Q: The target is a site-specific integrase from Pseudomonas, with this sequence: MKVKAGIAKDARLSFDRADLGKVLNLTALKREAQKHAWRYWLPLLGRATGARLEELCQLFTDDIITLQGTPCIRIDDTHKEQKLKNESSRRVLPIHPELIQLGFLSYVENVRLSEAHRLFPDLEARRDQLGHAPSKWFGRYRYKHGVCDPRKTFHSFRHTFIDDLRDAGVQDSLLKRLVGHVDGSMTFGVYGSRIPLEAMLNAITGLDLHITQ

The starting design is a 70-residue minibinder: SEEEADRRIEELIENLREQAKNPRGYMGKFMMLFLIRRVLKRLERKYGRTGDEKYKDMMDQLEEIERRFQ

Predicted complex (target, then binder):
Amino acid sequence: MKVKAGIAKDARLSFDRADLGKVLNLTALKREAQKHAWRYWLPLLGRATGARLEELCQLFTDDIITLQGTPCIRIDDTHKEQKLKNESSRRVLPIHPELIQLGFLSYVENVRLSEAHRLFPDLEARRDQLGHAPSKWFGRYRYKHGVCDPRKTFHSFRHTFIDDLRDAGVQDSLLKRLVGHVDGSMTFGVYGSRIPLEAMLNAITGLDLHITQ
Amino acid sequence: SEEEADRRIEELIENLREQAKNPRGYMGKFMMLFLIRRVLKRLERKYGRTGDEKYKDMMDQLEEIERRFQ
Repeated sequence: MKVKAGIAKDARLSFDRADLGKVLNLTALKREAQKHAWRYWLPLLGRATGARLEELCQLFTDDIITLQGTPCIRIDDTHKEQKLKNESSRRVLPIHPELIQLGFLSYVENVRLSEAHRLFPDLEARRDQLGHAPSKWFGRYRYKHGVCDPRKTFHSFRHTFIDDLRDAGVQDSLLKRLVGHVDGSMTFGVYGSRIPLEAMLNAITGLDLHITQ
Repeated sequence: SEEEADRRIEELIENLREQAKNPRGYMGKFMMLFLIRRVLKRLERKYGRTGDEKYKDMMDQLEEIERRFQ
């Protein structure tokens, strides 16, 4: 048994539904994001993709692509300024329809037209990591809004994403492709032109993000 | 190409004007100003290099939008 009731700071927890409603409240996020658009988009992206915070912070506008008519986020290190934890982290993720409905693609297009290149061009690296300020901000933000357990961090979006996909019955091999967990035999399709895009989109679309007003 | 880049700037100007009427995708005041100022620097350089008045016109339009957000 992984210690489910572990009290150690390193034990990471998923967000429950009440937590999600508190941290993904659009009115609260807009209030936080007046200075930095990434305060609005990063929690929504973390929830919708299960991606690691640094993976999202380092995105370029040309990482938002369209495959077979489906808007997707490419997570890789095509640009030299991008870093991956390992090779299995390379993946392409369909963008959840709720984010499209919130205007994420309009945001991306305006940043692209300005030629800022980074999706969040006002992030500055500290010790070679762009996620430092967002991580610190999110810790204050979630606490302020009633999610006070120190085991619940931005990374909890990833745990929640994994749990929700498992609860929805998503096959383990597809889940590992969505979250970038390497297993040599299970990553063959990721290297080639065979991306199970329809299956990935169906899995993601089936998630209720629990975004509140 | 430079024509494509100029077209992107024109499209951005139109999108930013529409933002005030029909906001699409949250961006916030500070990010709007950041993008505007970034493009203004590019236009200053293009105008200085070429003397083409279209870049001055684009700068004037962006500066007007910028004032609305300050």

Where do they meet?

A: The site is mostly helical, taking in target residues K30 to W41, L102 to A116, and P121 and D122. The binder covers it with helix 1, helix 2 and the loop between them. All structures and outcomes here are computed rather than measured, so real binding may differ.

Q: The starting design is the reference until a mutation improves on it. How does R8->E, in helix 1, fare?

A: Predicted binding is reduced. Both side chains lie against target L113, but the mutation puts a negative charge near target E115, which may repel it. Farther away, binder Y26 trades target K30 and A33 for W41 and G103.

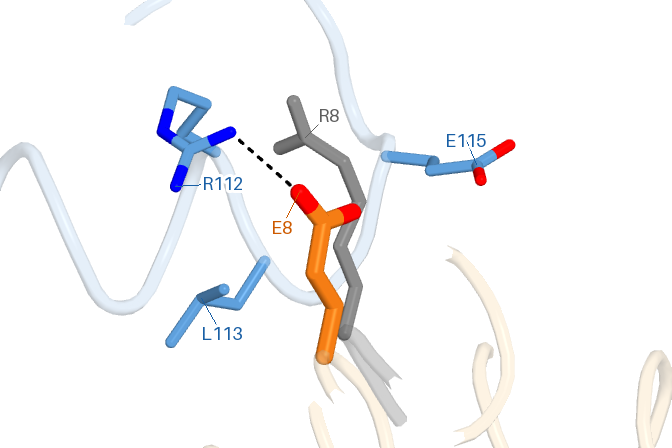
R8->E beside target R112, L113 and E115, with the old side chain gray, the new one orange and target residues blue. Only one of the repeated predictions is pictured each time, with dashes for its possible hydrogen bonds; the discussion ignores those that don't recur across predictions.

Q: What about R42->M, in helix 2?

A: The calculation disfavors it. Arginine makes a salt bridge with target E115 and a hydrogen bond to the backbone of target S114. Methionine still touches E115 but supplies neither polar interaction, which probably explains the loss.

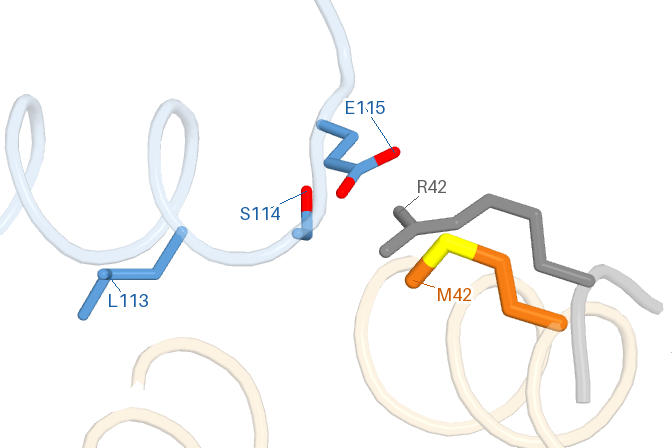
R42->M with target L113, S114 and E115.

Q: And K29->N, also in helix 2?

A: It reduces predicted binding. Lysine only grazes target Q34, and asparagine has no lasting contact. The binder shifts and its Y26 loses target K30 and A33, though the local contacts do not explain why.

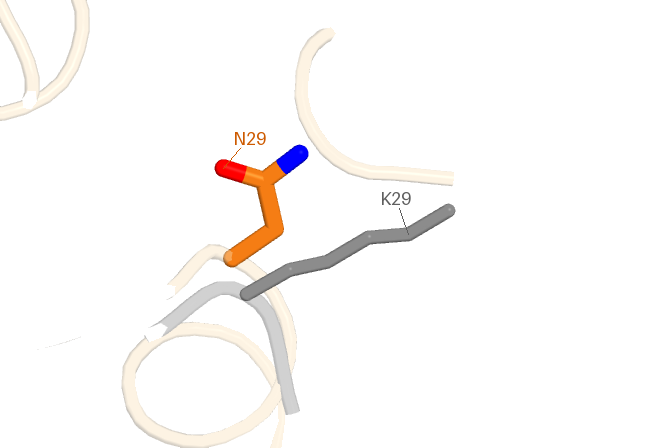
K29->N, with the old binder laid onto the new pose and no target residue close enough to draw.

Q: What does E11->D + R42->F do, with one mutation in each helix?

A: Predicted binding is greatly reduced. In the reference, binder E11 touches target L113 near the like-charged E109, while binder R42 pairs with target E115. The variant cannot be placed reliably, so its contacts are unknown and neither mutation can be singled out.

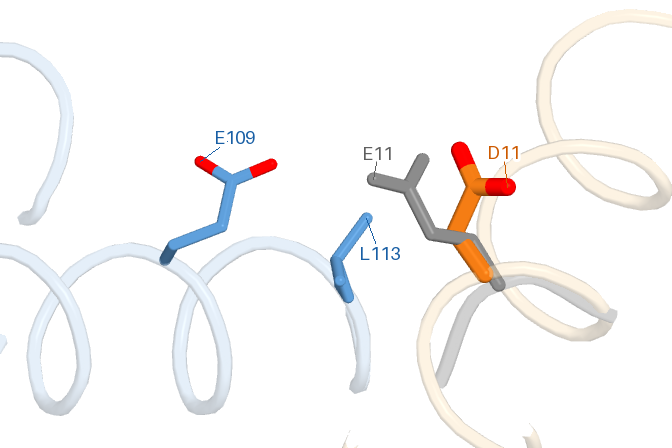
E11->D with target E109 and L113.

Q: How does L12->H, in helix 1, turn out?

A: It is strongly disfavored by the calculation. Leucine nestles against target N110, L113 and S114, whereas histidine leaves the binder's placement uncertain. A polar ring may be a poor substitute for a hydrophobic side chain here.

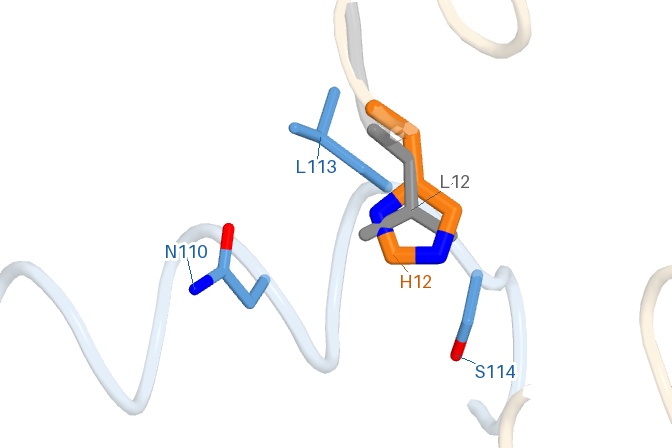
L12->H laid onto the earlier design's pose, with target N110, L113 and S114.

Q: What comes of N15->H + F30->Q, in helices 1 and 2?

A: A large reduction in predicted binding. Yet histidine keeps the hydrogen bond to target N110, and glutamine keeps both the backbone hydrogen bond to target Q34 and the contact with K35. Binder Q19 even adds a bond to target N110. The contacts do not account for this round.

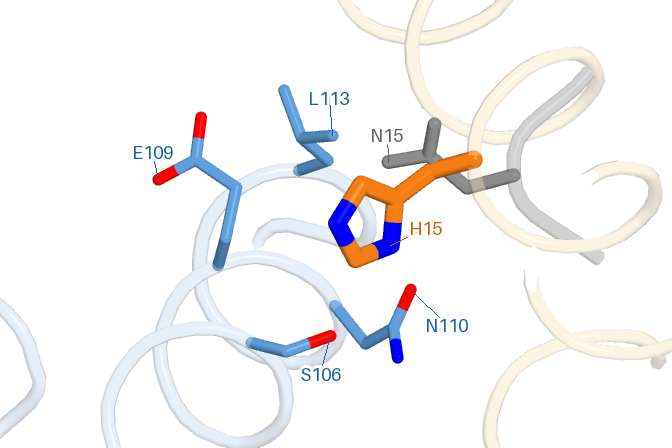
N15->H with target S106, E109, N110 and L113.

Q: And R8->N + G25->N, in helix 1 and the loop?

A: The pair is disfavored by the calculation. Binder N8 retains target L113 and hydrogen-bonds to E115, but lacks arginine's charge. Binder position 25 only brushes the target before and after, while its neighbor Y26 loses target K30 and A33. Replacing glycine may strain the loop, although either mutation could be responsible.

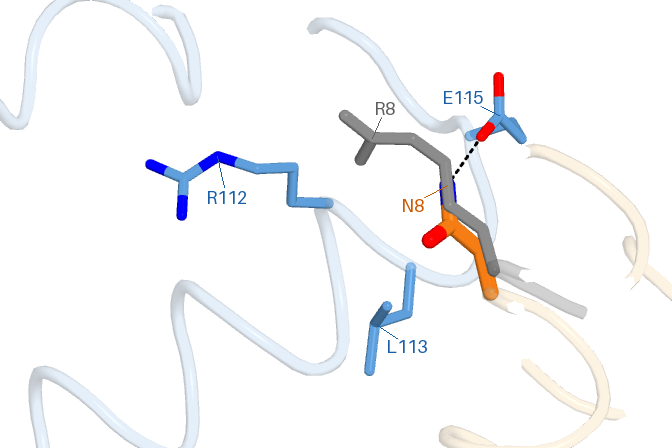
R8->N with target R112, L113 and E115.

Q: What happens with Y26->L + R38->P, in the loop and helix 2?

A: Predicted binding is sharply reduced. Tyrosine lies against target K30, A33 and Y40, and arginine bonds to the backbone of target E115 and touches A116. Neither replacement holds a contact, and the binder moves. Proline may also distort the helix, but this round cannot separate the effects.

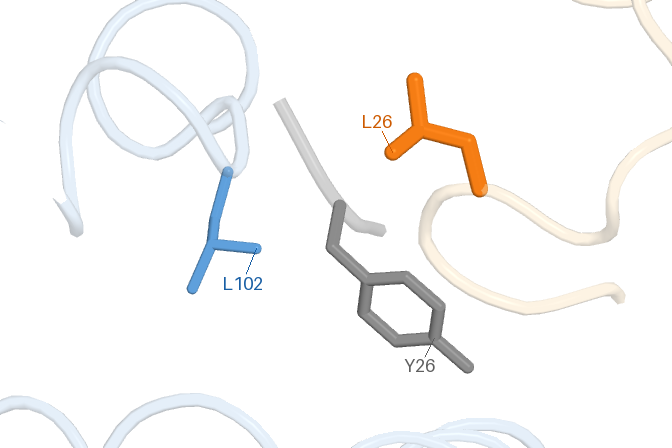
Y26->L near target L102, with the old binder laid onto the new pose.

Q: How about A5->Q + R8->H, both in helix 1?

A: The calculation disfavors the combination. Binder position 5 still just skims target E115, and position 8 still rests on target L113. The contacts offer no clear cause, though histidine is mostly neutral and may attract the nearby glutamate less than arginine does.

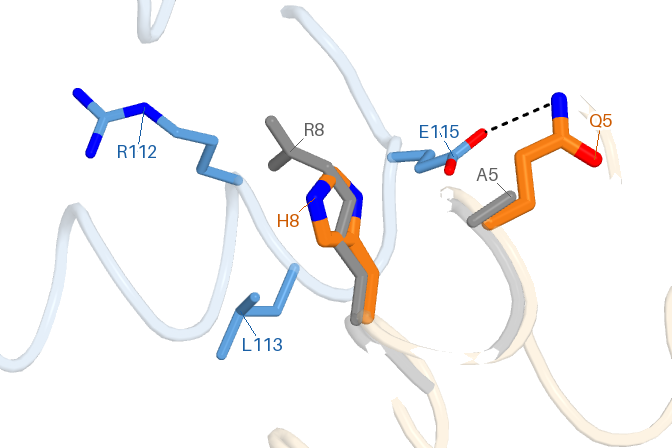
A5->Q + R8->H with target R112, L113 and E115.

Q: What does Y26->L do by itself?

A: It greatly reduces predicted binding. Binder Y26 hydrogen-bonds to the backbone of target K30 and makes a backbone hydrogen bond with target W41. Leucine loses both, settling against target Y40, W41, L102 and G103, while binder L35 loses target V111. Hydrophobic contact alone apparently cannot replace tyrosine's reach and hydrogen bonding.

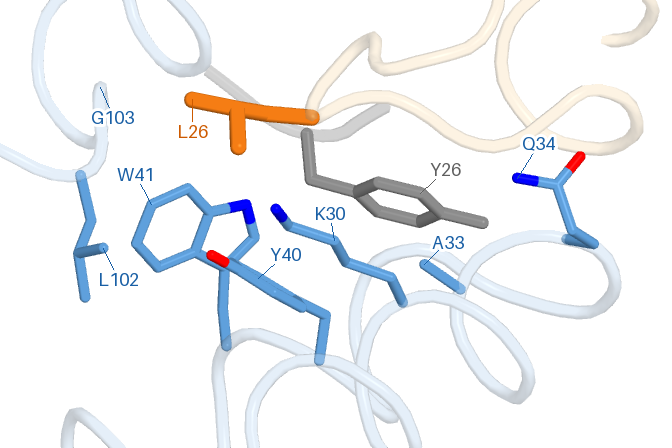
Y26->L among target K30, A33, Q34, Y40, W41, L102 and G103.

Q: And L12->V?

A: The calculation strongly disfavors it. Leucine's fit against target N110, L113 and S114 gives way to a complex with no dependable arrangement. Valine is hydrophobic too, but it is shorter and less suited to a helix, so size and shape probably matter.

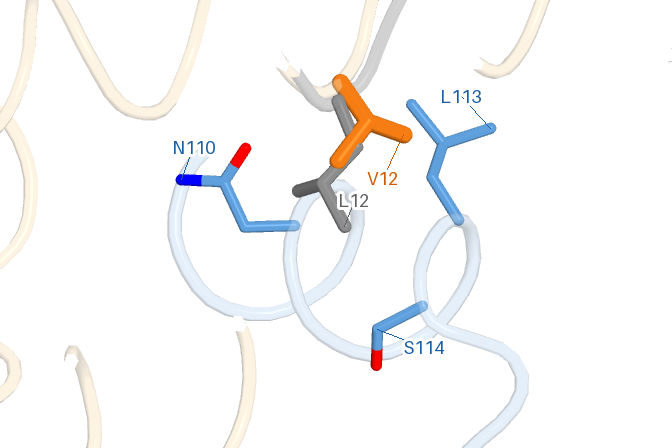
L12->V with target N110, L113 and S114.

Q: What is the result of F30->I, in helix 2?

A: Predicted binding is much reduced. Phenylalanine lies along target K35, and its backbone bonds to that of target Q34. With isoleucine, no trustworthy pose emerges. A flat ring may cover lysine's carbon chain better than a branched side chain can.

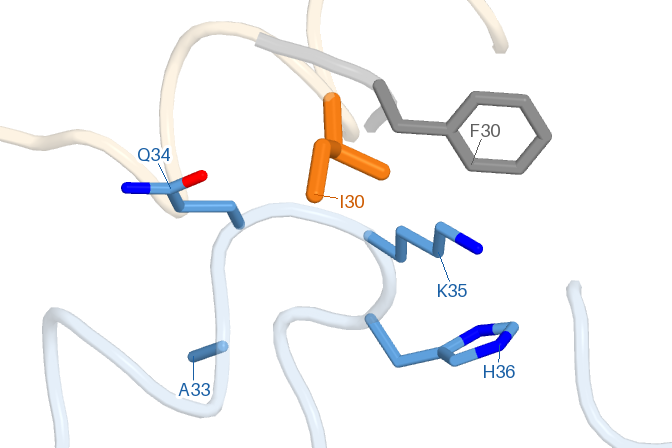
F30->I laid onto the earlier design's pose, with target A33, Q34, K35 and H36.

Q: How does E11->R, in helix 1, fare?

A: Predicted binding is improved, and this variant becomes the reference. Arginine keeps the contact with target L113 while replacing a negative charge close to target E109 with a positive one. Relief of that repulsion is the likely benefit.

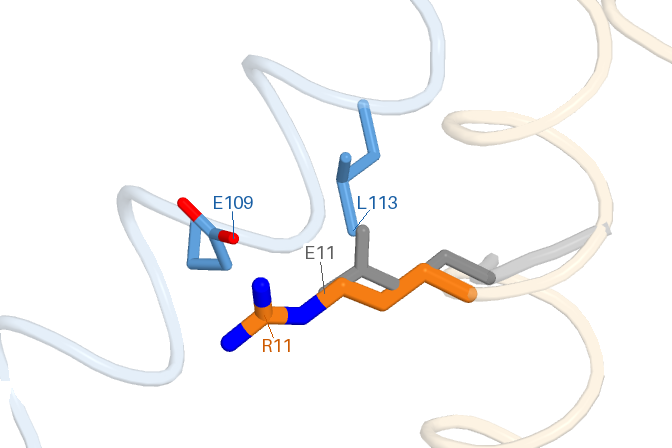
E11->R with target E109 and L113.

Q: With binder R11 carried forward, what does R8->K do?

A: Predicted binding is essentially unchanged, so the reference keeps R8. That arginine now forms a salt bridge with target E115 as well as touching L113, and lysine does both. Binder R42 loses its own bridge to target E115, but either positive residue seems to serve at position 8.

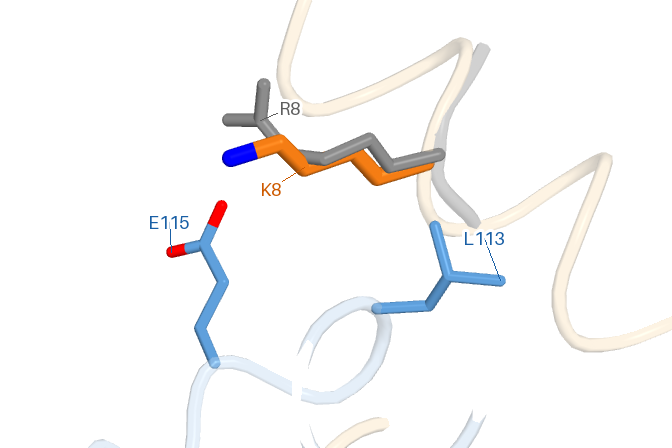
R8->K with target L113 and E115.

Q: What about M27->L, in the loop?

A: It is heavily disfavored by the calculation. Methionine spans target Y107 and N110, whereas leucine reaches only Y107. Binder F30 gains a contact with target Q34, which apparently cannot make up for losing the longer, more flexible side chain.

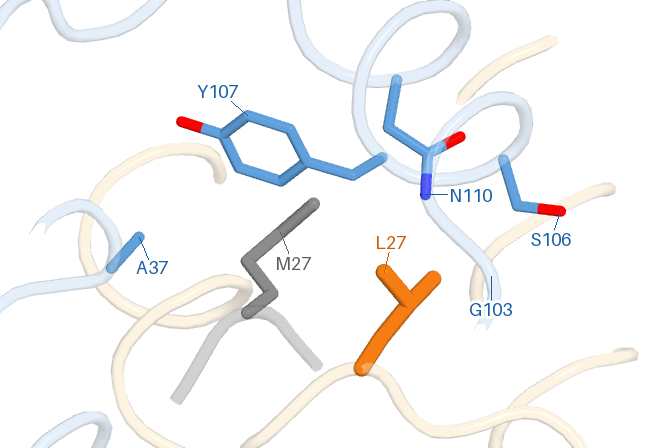
M27->L with target A37, G103, S106, Y107 and N110.

Q: And L12->F + L16->I, a turn apart in helix 1?

A: The calculation favors the pair, and both enter the reference. Phenylalanine keeps target L113 and S114 but gives up N110, as does binder L35. Binder I16 now meets target N110, where L16 has no persistent contact. The two may share this surface more effectively, but neither can be credited alone.

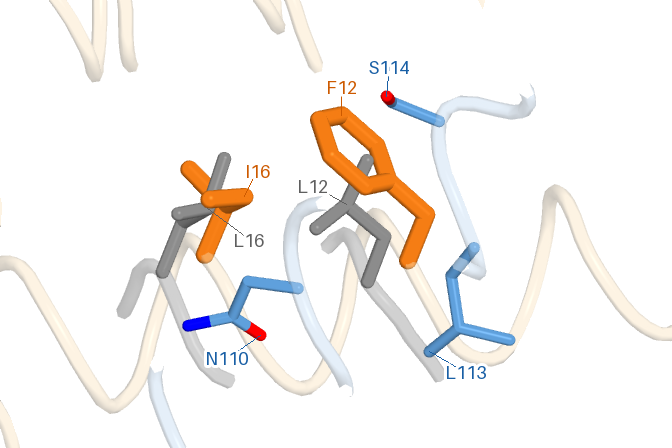
L12->F + L16->I with target N110, L113 and S114.

Q: From that reference, how does I16->Y turn out?

A: Predicted binding is greatly reduced. Tyrosine still touches target N110, but binder Y26 loses its hydrogen bonds to the backbone of target K30 and A33, and meets W41, G103 and Y107. The bulky ring may displace the binder's loop.

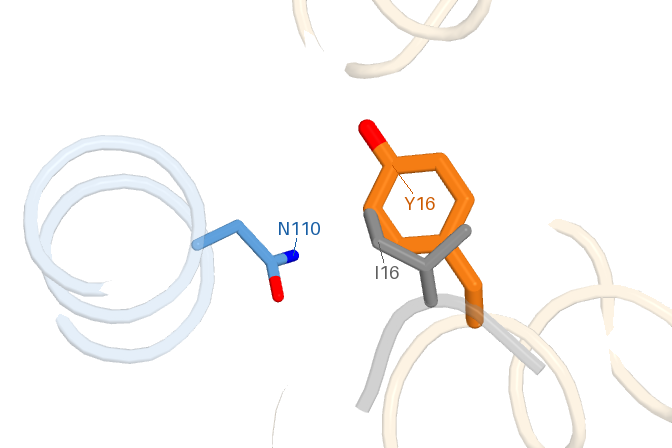
I16->Y with target N110.

Q: Which design comes out best overall?

A: The one carrying E11->R + L12->F + L16->I: SEEEADRRIERFIENIREQAKNPRGYMGKFMMLFLIRRVLKRLERKYGRTGDEKYKDMMDQLEEIERRFQ

Its predicted binding is greatly improved over the start, and its interface is modelled with confidence. In this complex, binder R11 forms a salt bridge with target E109.

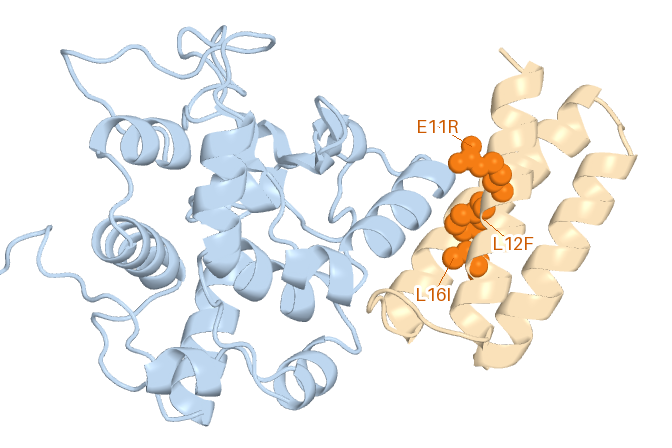
The whole final complex, with the target pale blue, the binder pale orange and the side chains that differ from the start as orange spheres.

Q: What does this target want from a binder, then?

A: The predictions favor positive side chains facing its glutamates: arginine at binder position 11 for target E109, and arginine or lysine at 8 plus arginine at 42 for target E115. They also favor substantial hydrophobic residues over target N110, L113 and S114, with binder F12 and I16 the best pairing tried.

Around the binder's loop, they favor Y26 for hydrogen bonds to the target backbone, flexible M27 across target Y107 and N110, and aromatic F30 against target K35. Binder N15 and R38 add hydrogen bonds, and M31, F34, L35 and V39 form a hydrophobic face, though no round isolates their contributions.

The changes to avoid, by these predictions, are an acid at binder position 8 or 11, loss of the charge at 42, a small or polar residue at 12, tyrosine at 16, asparagine at 29, and branched aliphatic replacements at 26, 27 or 30.